Client: The target is a PB1 domain-containing protein from Schistosomatidae, or possibly one domain of it: MLAIKFFIYNPECSIPITYRLQWSLFKNMDWNKLIKKLHEITHKQYSGFTLTWNDGFHNCIITDVKDILRAVEYMQTKQLHHDDCLHIKVNSLPKSLPNENVFTISNSSK

The starting nanobody is: QVQLVESGGGLVQPGGSLRLSCAASGFDIFLNRMSWVRQAPGEGFEWVSSISNVGDITDGDSAKGRFTTSRDDAKNTLYLQMSNLQPEDTGVYYCATRVYVPGRGLVESWGQGTQVTVSS

Computed backbone of the complex, before any changes:
Amino acid sequence: MLAIKFFIYNPECSIPITYRLQWSLFKNMDWNKLIKKLHEITHKQYSGFTLTWNDGFHNCIITDVKDILRAVEYMQTKQLHHDDCLHIKVNSLPKSLPNENVFTISNSSK
Amino acid sequence: QVQLVESGGGLVQPGGSLRLSCAASGFDIFLNRMSWVRQAPGEGFEWVSSISNVGDITDGDSAKGRFTTSRDDAKNTLYLQMSNLQPEDTGVYYCATRVYVPGRGLVESWGQGTQVTVSS
């Protein structure tokens, strides 16, 4: 695996922002630093994110940096990606509207 | 370019201890499952233990209770702490992994091995 690609989807746009992260930088990240980086990339416009990867059959939830490492080991044994990168889908969660008590959803789980 | 180099083998008396090291170069081990494999004289290869990229250890029957596998990803090095060694543990000890090589896919990589001899 050469790198991690994050495909960051926001509610207003069907084309994702692609963020490519080198493994050398990922080595020094914990979950909170990763989420902080996603907020920086999205200009702090969102309340949180959901992260998933696809194992060739199902979308699998990512809840910590160890889940990312487990996905790398799995994908290396399967050789499923032709670009030699781990693909992570990031769904950005909108911030609350003035009546947010009813409709606010946050996925900052660990 | 991918290289694994084992060290720390030698002659030891029964009941003794050794610590084997495997220095990796040409790739970062932090993404890889790493394994120890041994070969006794005149025999096939025997899996000793493996450690995942998240630190989960799986031991073979020969390793249970006596051998401890660890990794230091900052030093790019795999370790095998062996205790209570017996003559049956005599053999060449290899570290092994599969490394993703662009254009080739997963390639099995082995070190040259280090000799462990348990004898009185």

Consultant: All the structures and binding effects we discuss are computed, not measured.

Client: Numbering sequentially along each chain, what does L31M in the nanobody's CDR1 do?

Consultant: Predicted binding is sharply reduced, so the starting design remains the incumbent. Leu31 rests against the target's helical residues Trp23 and Val72. Methionine is also hydrophobic, though longer and more flexible, yet the variant has no reliable docked position. The contacts do not reveal why.

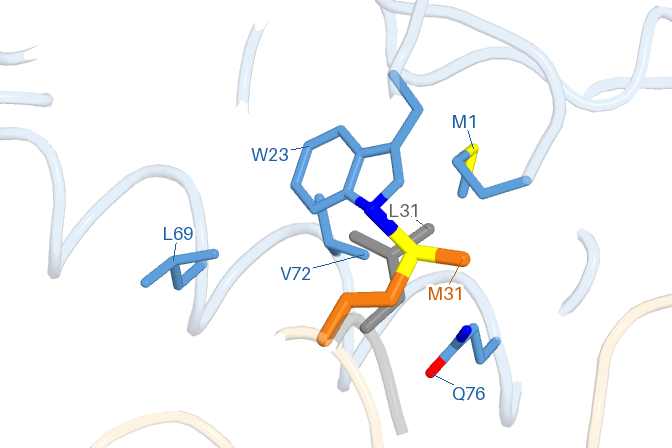
L31M near target Met1, Trp23, Val72 and Gln76, with the old side chain gray, the new one orange and target residues blue. Each close-up shows one of several predicted models, with close polar atoms joined by dashes; the text follows the consensus of the predictions, so the two can differ.

Client: What about F30L/Y100R, in CDR1 and CDR3?

Consultant: Predicted affinity rises, and this becomes the incumbent. Phe30 lies against target Trp23, Phe26, Lys27 and Leu69; the smaller leucine keeps Trp23 and Leu69. Tyr100 hydrogen-bonds to target Asp84, whereas arginine bonds to the target's Gln76 backbone and leans on Gln79.

Nearby, the binder's Asp28 and Arg33 gain hydrogen bonds to target Trp23 and Glu73. Its Leu31 trades Val72 for Gln76, and its Leu106 loosens from Gln76. Neither mutation can take the credit alone.

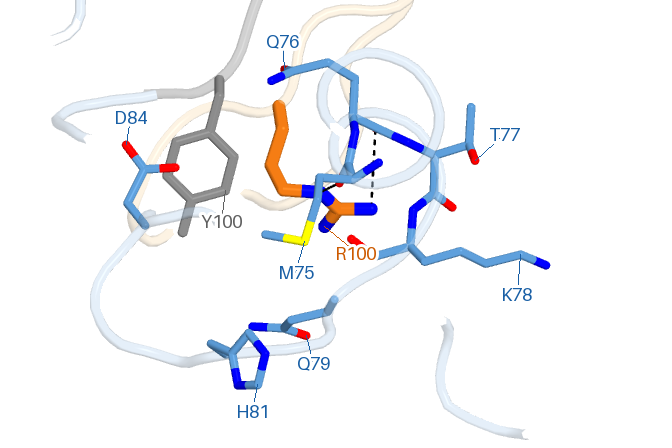
Y100R beside target Gln76, Gln79 and Asp84.

Client: How does N32Q/R100T compare with that?

Consultant: It is far inferior by the score and is dropped. The binder's Asn32 only grazes target Glu73 and Gln76, while Arg100 bonds to the Gln76 backbone. Threonine may be too short to replace arginine there, but with two mutations and no dependable model of the complex, that is a guess.

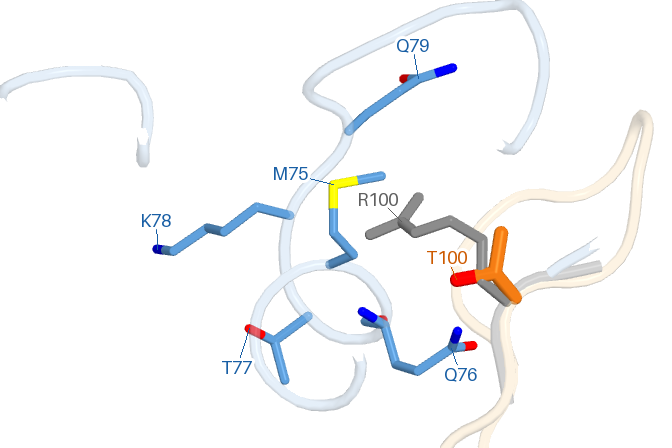
R100T overlaid on the incumbent's pose, near target Gln76, Lys78 and Gln79.

Client: And L106F, in CDR3?

Consultant: Predicted affinity falls steeply, and leucine stays. Leu106 just brushes target Gln76 and Thr77, at the end of a helix, and the phenylalanine variant cannot be placed with confidence. A rigid aromatic ring may be a poor fit for this polar edge.

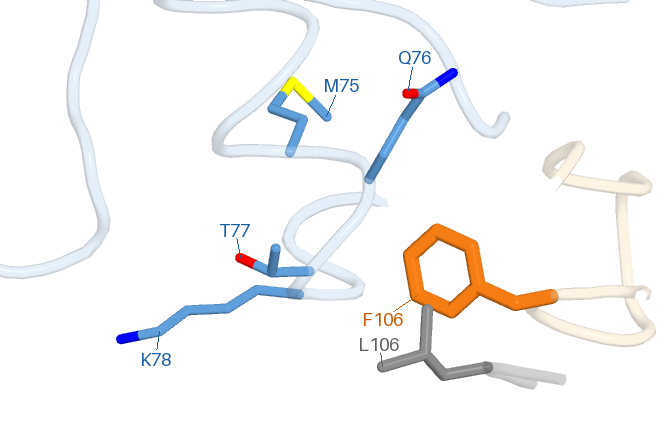
L106F next to target Gln76 and Thr77.

Client: What happens with L31F/S52E?

Consultant: The pair is computed to be highly unfavorable, and the incumbent stands. The binder's Leu31 nestles against target Met1, Trp23 and Gln76, while Ser52 in CDR2 skims Glu73. No convincing complex emerges. The ring could crowd its neighbors, or the new glutamate could repel Glu73; this step cannot separate the two.

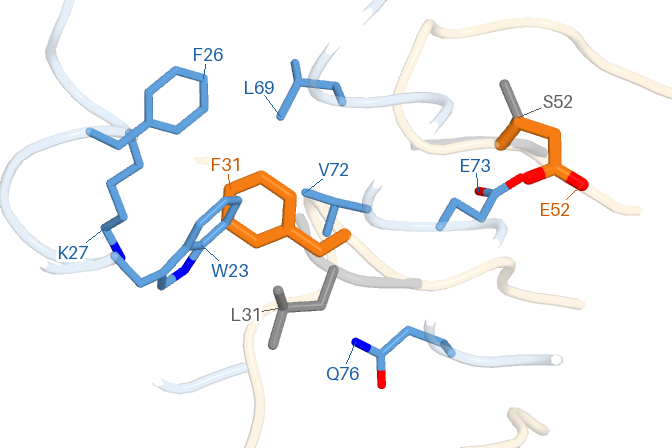
L31F/S52E overlaid on the incumbent's pose, near target Trp23, Val72, Glu73 and Gln76.

Client: Take S52D/D56I, both in CDR2.

Consultant: That is predicted to diminish binding greatly, so neither is kept. Ser52 lightly touches target Glu73, and Asp56 does the same with target Arg70. The mutations put a negative charge near an acid and remove one near a base. Both could hurt, though the variant's position is too uncertain to tell.

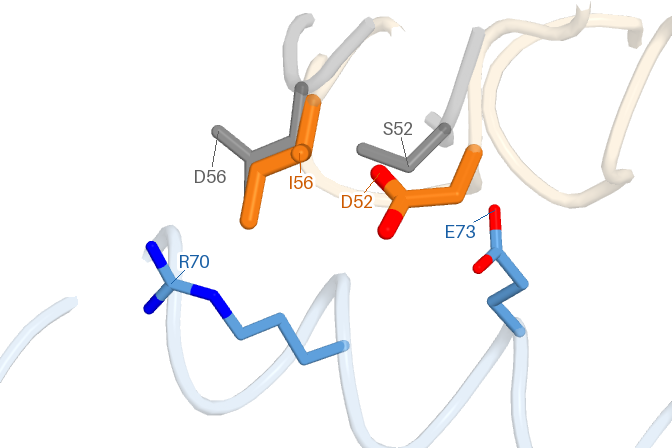
S52D/D56I overlaid on the incumbent's pose, with target Arg70 and Glu73.

Client: How does V54F/P102L fare?

Consultant: Predicted binding is much reduced, and we discard it. Val54 in CDR2 fits against target Lys66, Leu69 and Arg70 on a helix, while Pro102 in CDR3 has no lasting contact. The variant has no trustworthy binding geometry. Phenylalanine may overfill valine's place, or losing proline may alter the loop's shape.

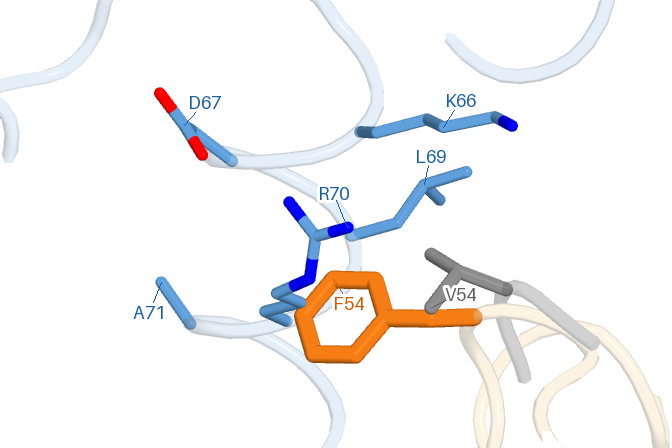
V54F overlaid on the incumbent's pose, against target Lys66, Leu69 and Arg70.

Client: What does L30Y/L106Q give?

Consultant: A design that is inferior by the score and is not kept. Tyr30 contacts target Lys27 and Leu69 but loses leucine's contact with Trp23, and Gln106 only skims target Gln76. The binder's Asp28 and Arg33 lose their hydrogen bonds to Trp23 and Glu73, and Leu31 shifts from Gln76 to Val72. Arg100 gains a salt bridge to target Asp84, which apparently does not make up for the disturbance in CDR1.

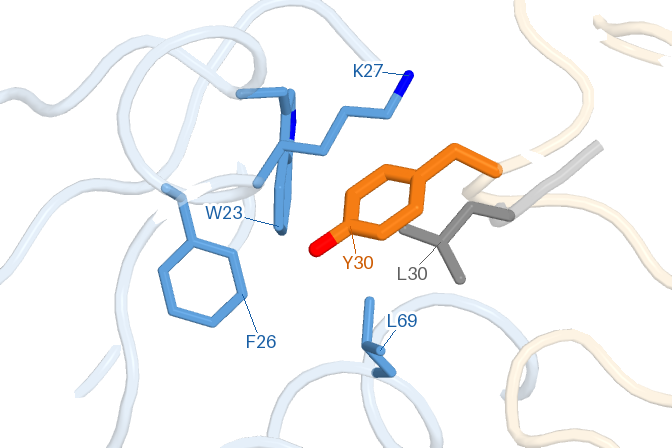
L30Y among target Trp23, Phe26, Lys27 and Leu69.

Client: And D28T on its own, in CDR1?

Consultant: Predicted affinity drops a long way, so aspartate stays. Asp28 hydrogen-bonds to target Trp23 and forms a salt bridge with Lys27. Threonine is neutral and cannot form that bridge, and the variant finds no reliable placement. This suggests the carboxylate helps anchor the loop.

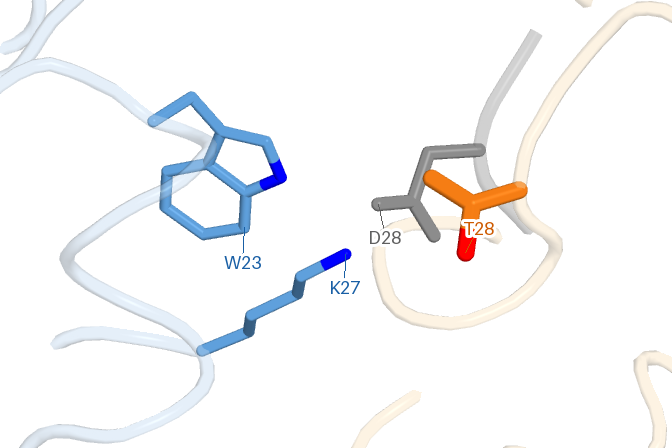
D28T facing target Trp23 and Lys27.

Client: Next is N32S/R100Y.

Consultant: It is computed to be unfavorable, and the incumbent holds. Ser32 keeps asparagine's faint contact with target Glu73 but loses Gln76. Tyr100 lies against target Gln79 and Asp84 and bonds to Gln76 through its own backbone, whereas Arg100 bonds to the target's backbone there. Arginine's charged hydrogen-bond donors may suit this site better, but the serine could also contribute.

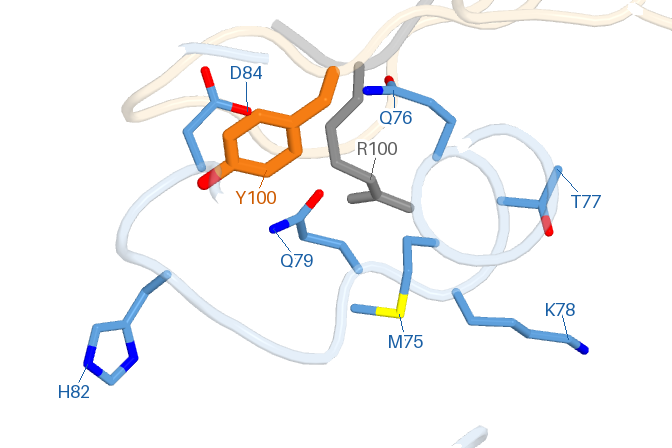
R100Y near target Gln76, Gln79 and Asp84.

Client: What about N32Y/L106S?

Consultant: Predicted binding is improved, and both mutations enter the incumbent. Two glancing contacts become firmer: Tyr32 presses against target Gln76, and Ser106 hydrogen-bonds to that residue's backbone. The binder's Arg100 gives up its own bond to that backbone and forms a salt bridge with target Asp84, while Leu31 regains Val72. A broad ring and a small hydroxyl seem to complement Gln76, though their separate shares are unknown.

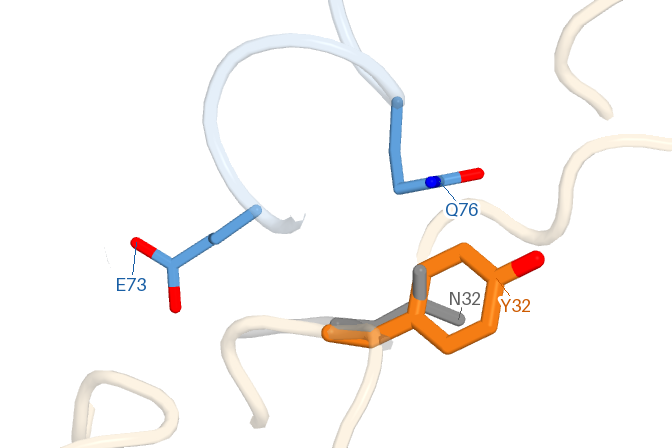
N32Y beside target Glu73 and Gln76.

Client: From there, S52Y/R100P?

Consultant: This is predicted to diminish binding severely and is rejected. The binder's Arg100 now bonds to the backbones of target Met75 and Lys78 as well as pairing with Asp84. Proline can do none of that and restricts the loop, while tyrosine adds bulk where Ser52 grazes target Glu73. With no credible complex to inspect, either could be responsible.

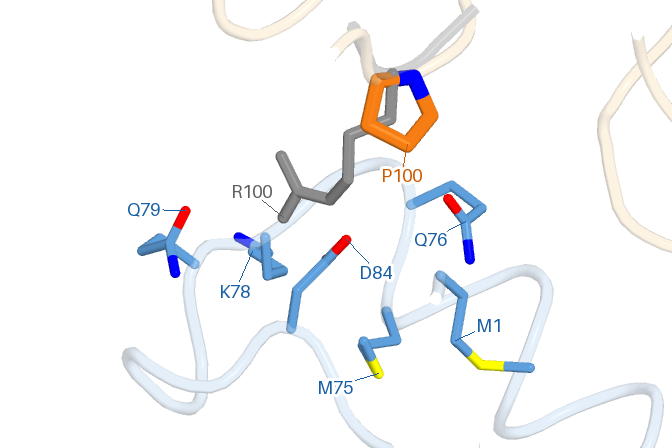
R100P overlaid on the incumbent's pose, near target Met75, Lys78 and Asp84.

Client: What does L31M do in the present incumbent?

Consultant: Here it is predicted to boost binding, and it is carried forward. Leu31 contacts target Met1, Trp23 and Val72; methionine keeps the latter two and reaches Gln76 in place of Met1. The binder's Tyr32 also gains a hydrogen bond to Gln76.

The same mutation is strongly unfavorable in the starting design's prediction, so its value depends on context. Perhaps the changed neighbors at 30 and 32 let its flexible chain settle.

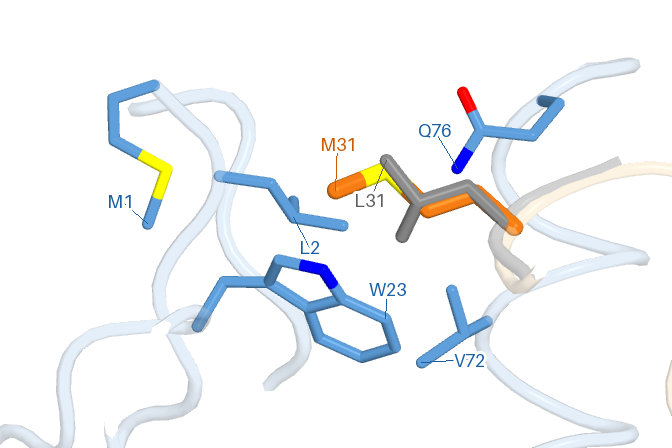
L31M with target Met1, Trp23, Val72 and Gln76.

Client: And D56Y?

Consultant: Predicted affinity falls, so Asp56 remains. Both side chains make only slight contact with target Arg70, and the binder's Leu30 loses its contact with target Lys27. Aspartate may offer a loose attraction to Arg70 that neutral tyrosine lacks, but the contacts explain little.

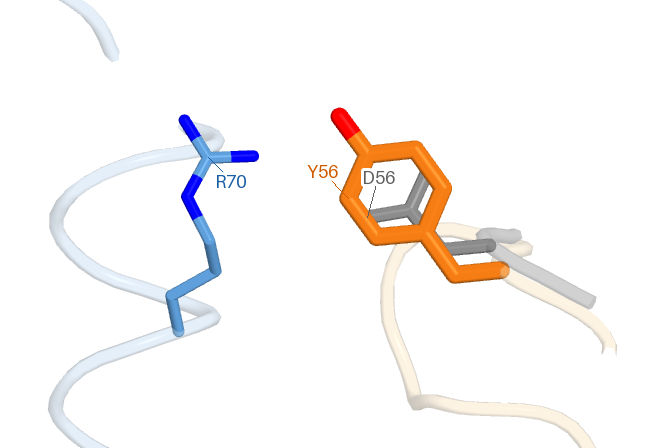
D56Y near target Arg70.

Client: How does D28E/R33Y come out?

Consultant: It is markedly inferior by the score, and we keep the incumbent. Glu28 preserves the hydrogen bond to target Trp23 and the salt bridge to Lys27. Tyr33 still rests on target Glu73 and bonds to it through the binder's backbone, but arginine's salt bridge is gone. That lost charge pair is the likelier cause, although the longer acid at 28 is not tested alone.

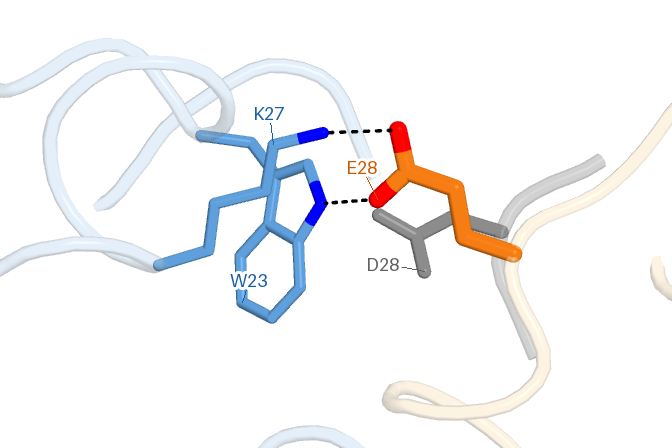
D28E facing target Trp23 and Lys27.

Client: What about S106A?

Consultant: Predicted binding is essentially unchanged, and serine stays. Alanine lacks the hydroxyl that bonds to the target's Gln76 backbone and only brushes that residue. The bond therefore seems to add little, and being small may matter more here.

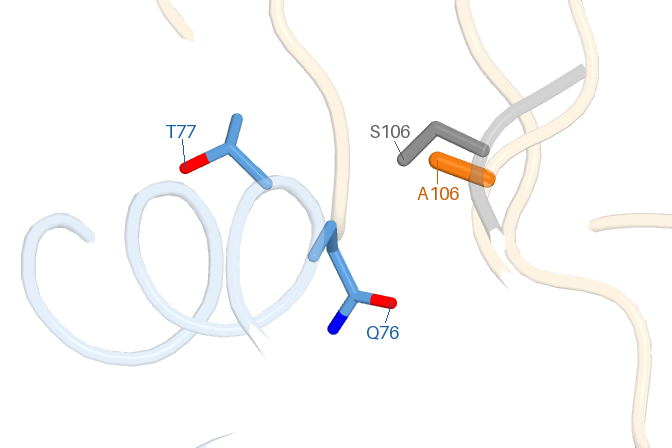
S106A beside target Gln76 and Thr77.

Client: And L30I/R100K?

Consultant: These are computed to be unfavorable together and are not adopted. Ile30 retains target Trp23 and Leu69 but loses Lys27. Lys100 keeps arginine's bonds to the target's Met75 and Lys78 backbones and its salt bridge to Asp84, but loses Gln79. The polar links survive, so poorer packing at either position may be the cost.

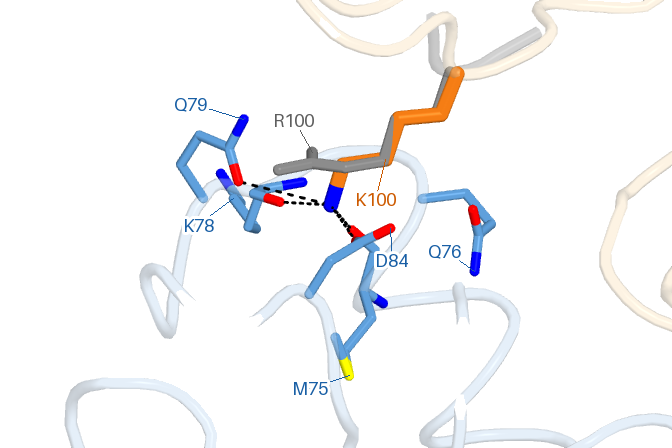
R100K among target Met75, Gln76, Lys78, Gln79 and Asp84.

Client: Which design is best overall?

Consultant: The one carrying F30L/L31M/N32Y/Y100R/L106S. Its predicted binding is greatly improved over the start, and its interface is modelled with confidence: QVQLVESGGGLVQPGGSLRLSCAASGFDILMYRMSWVRQAPGEGFEWVSSISNVGDITDGDSAKGRFTTSRDDAKNTLYLQMSNLQPEDTGVYYCATRVRVPGRGSVESWGQGTQVTVSS

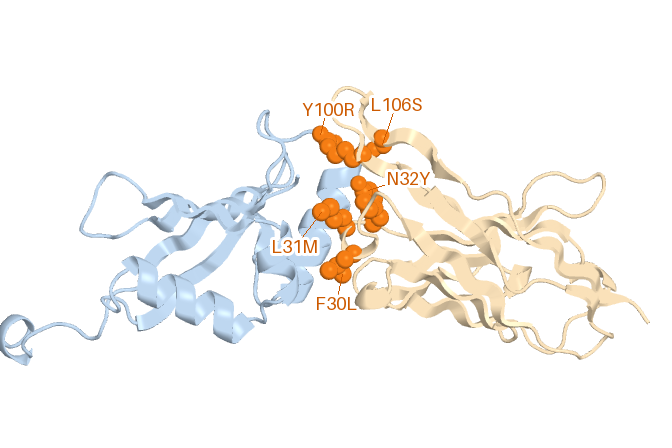
The final complex, with the target pale blue, the binder pale orange and side chains that differ from the start as orange spheres.

Client: So what does this target want from a binder?

Consultant: The predictions favor a hydrophobic center flanked by matched charges. In CDR1, Leu30 and Met31 cover target Trp23, Leu69 and Val72, with methionine favored only in the later background, and Tyr32 lies against and hydrogen-bonds to Gln76. Around them, an acid at binder position 28 pairs with target Lys27, and arginines at 33 and 100 pair with Glu73 and Asp84. Arg100 also bonds to the target's backbone where the helix ends.

In CDR2, the compact Val54 fits against the same helix, and Asn53, never varied here, hydrogen-bonds to target Leu69 and Glu73. Position 106 does best with something small, either serine or alanine.

The predictions argue against neutralizing Asp28 or Asp56 and against phenylalanine at 106. More tentatively, since these mutations come only in pairs, they disfavor replacing either arginine, putting an acid or a bulky residue at 52, and placing aromatic rings at 30, 31 or 54.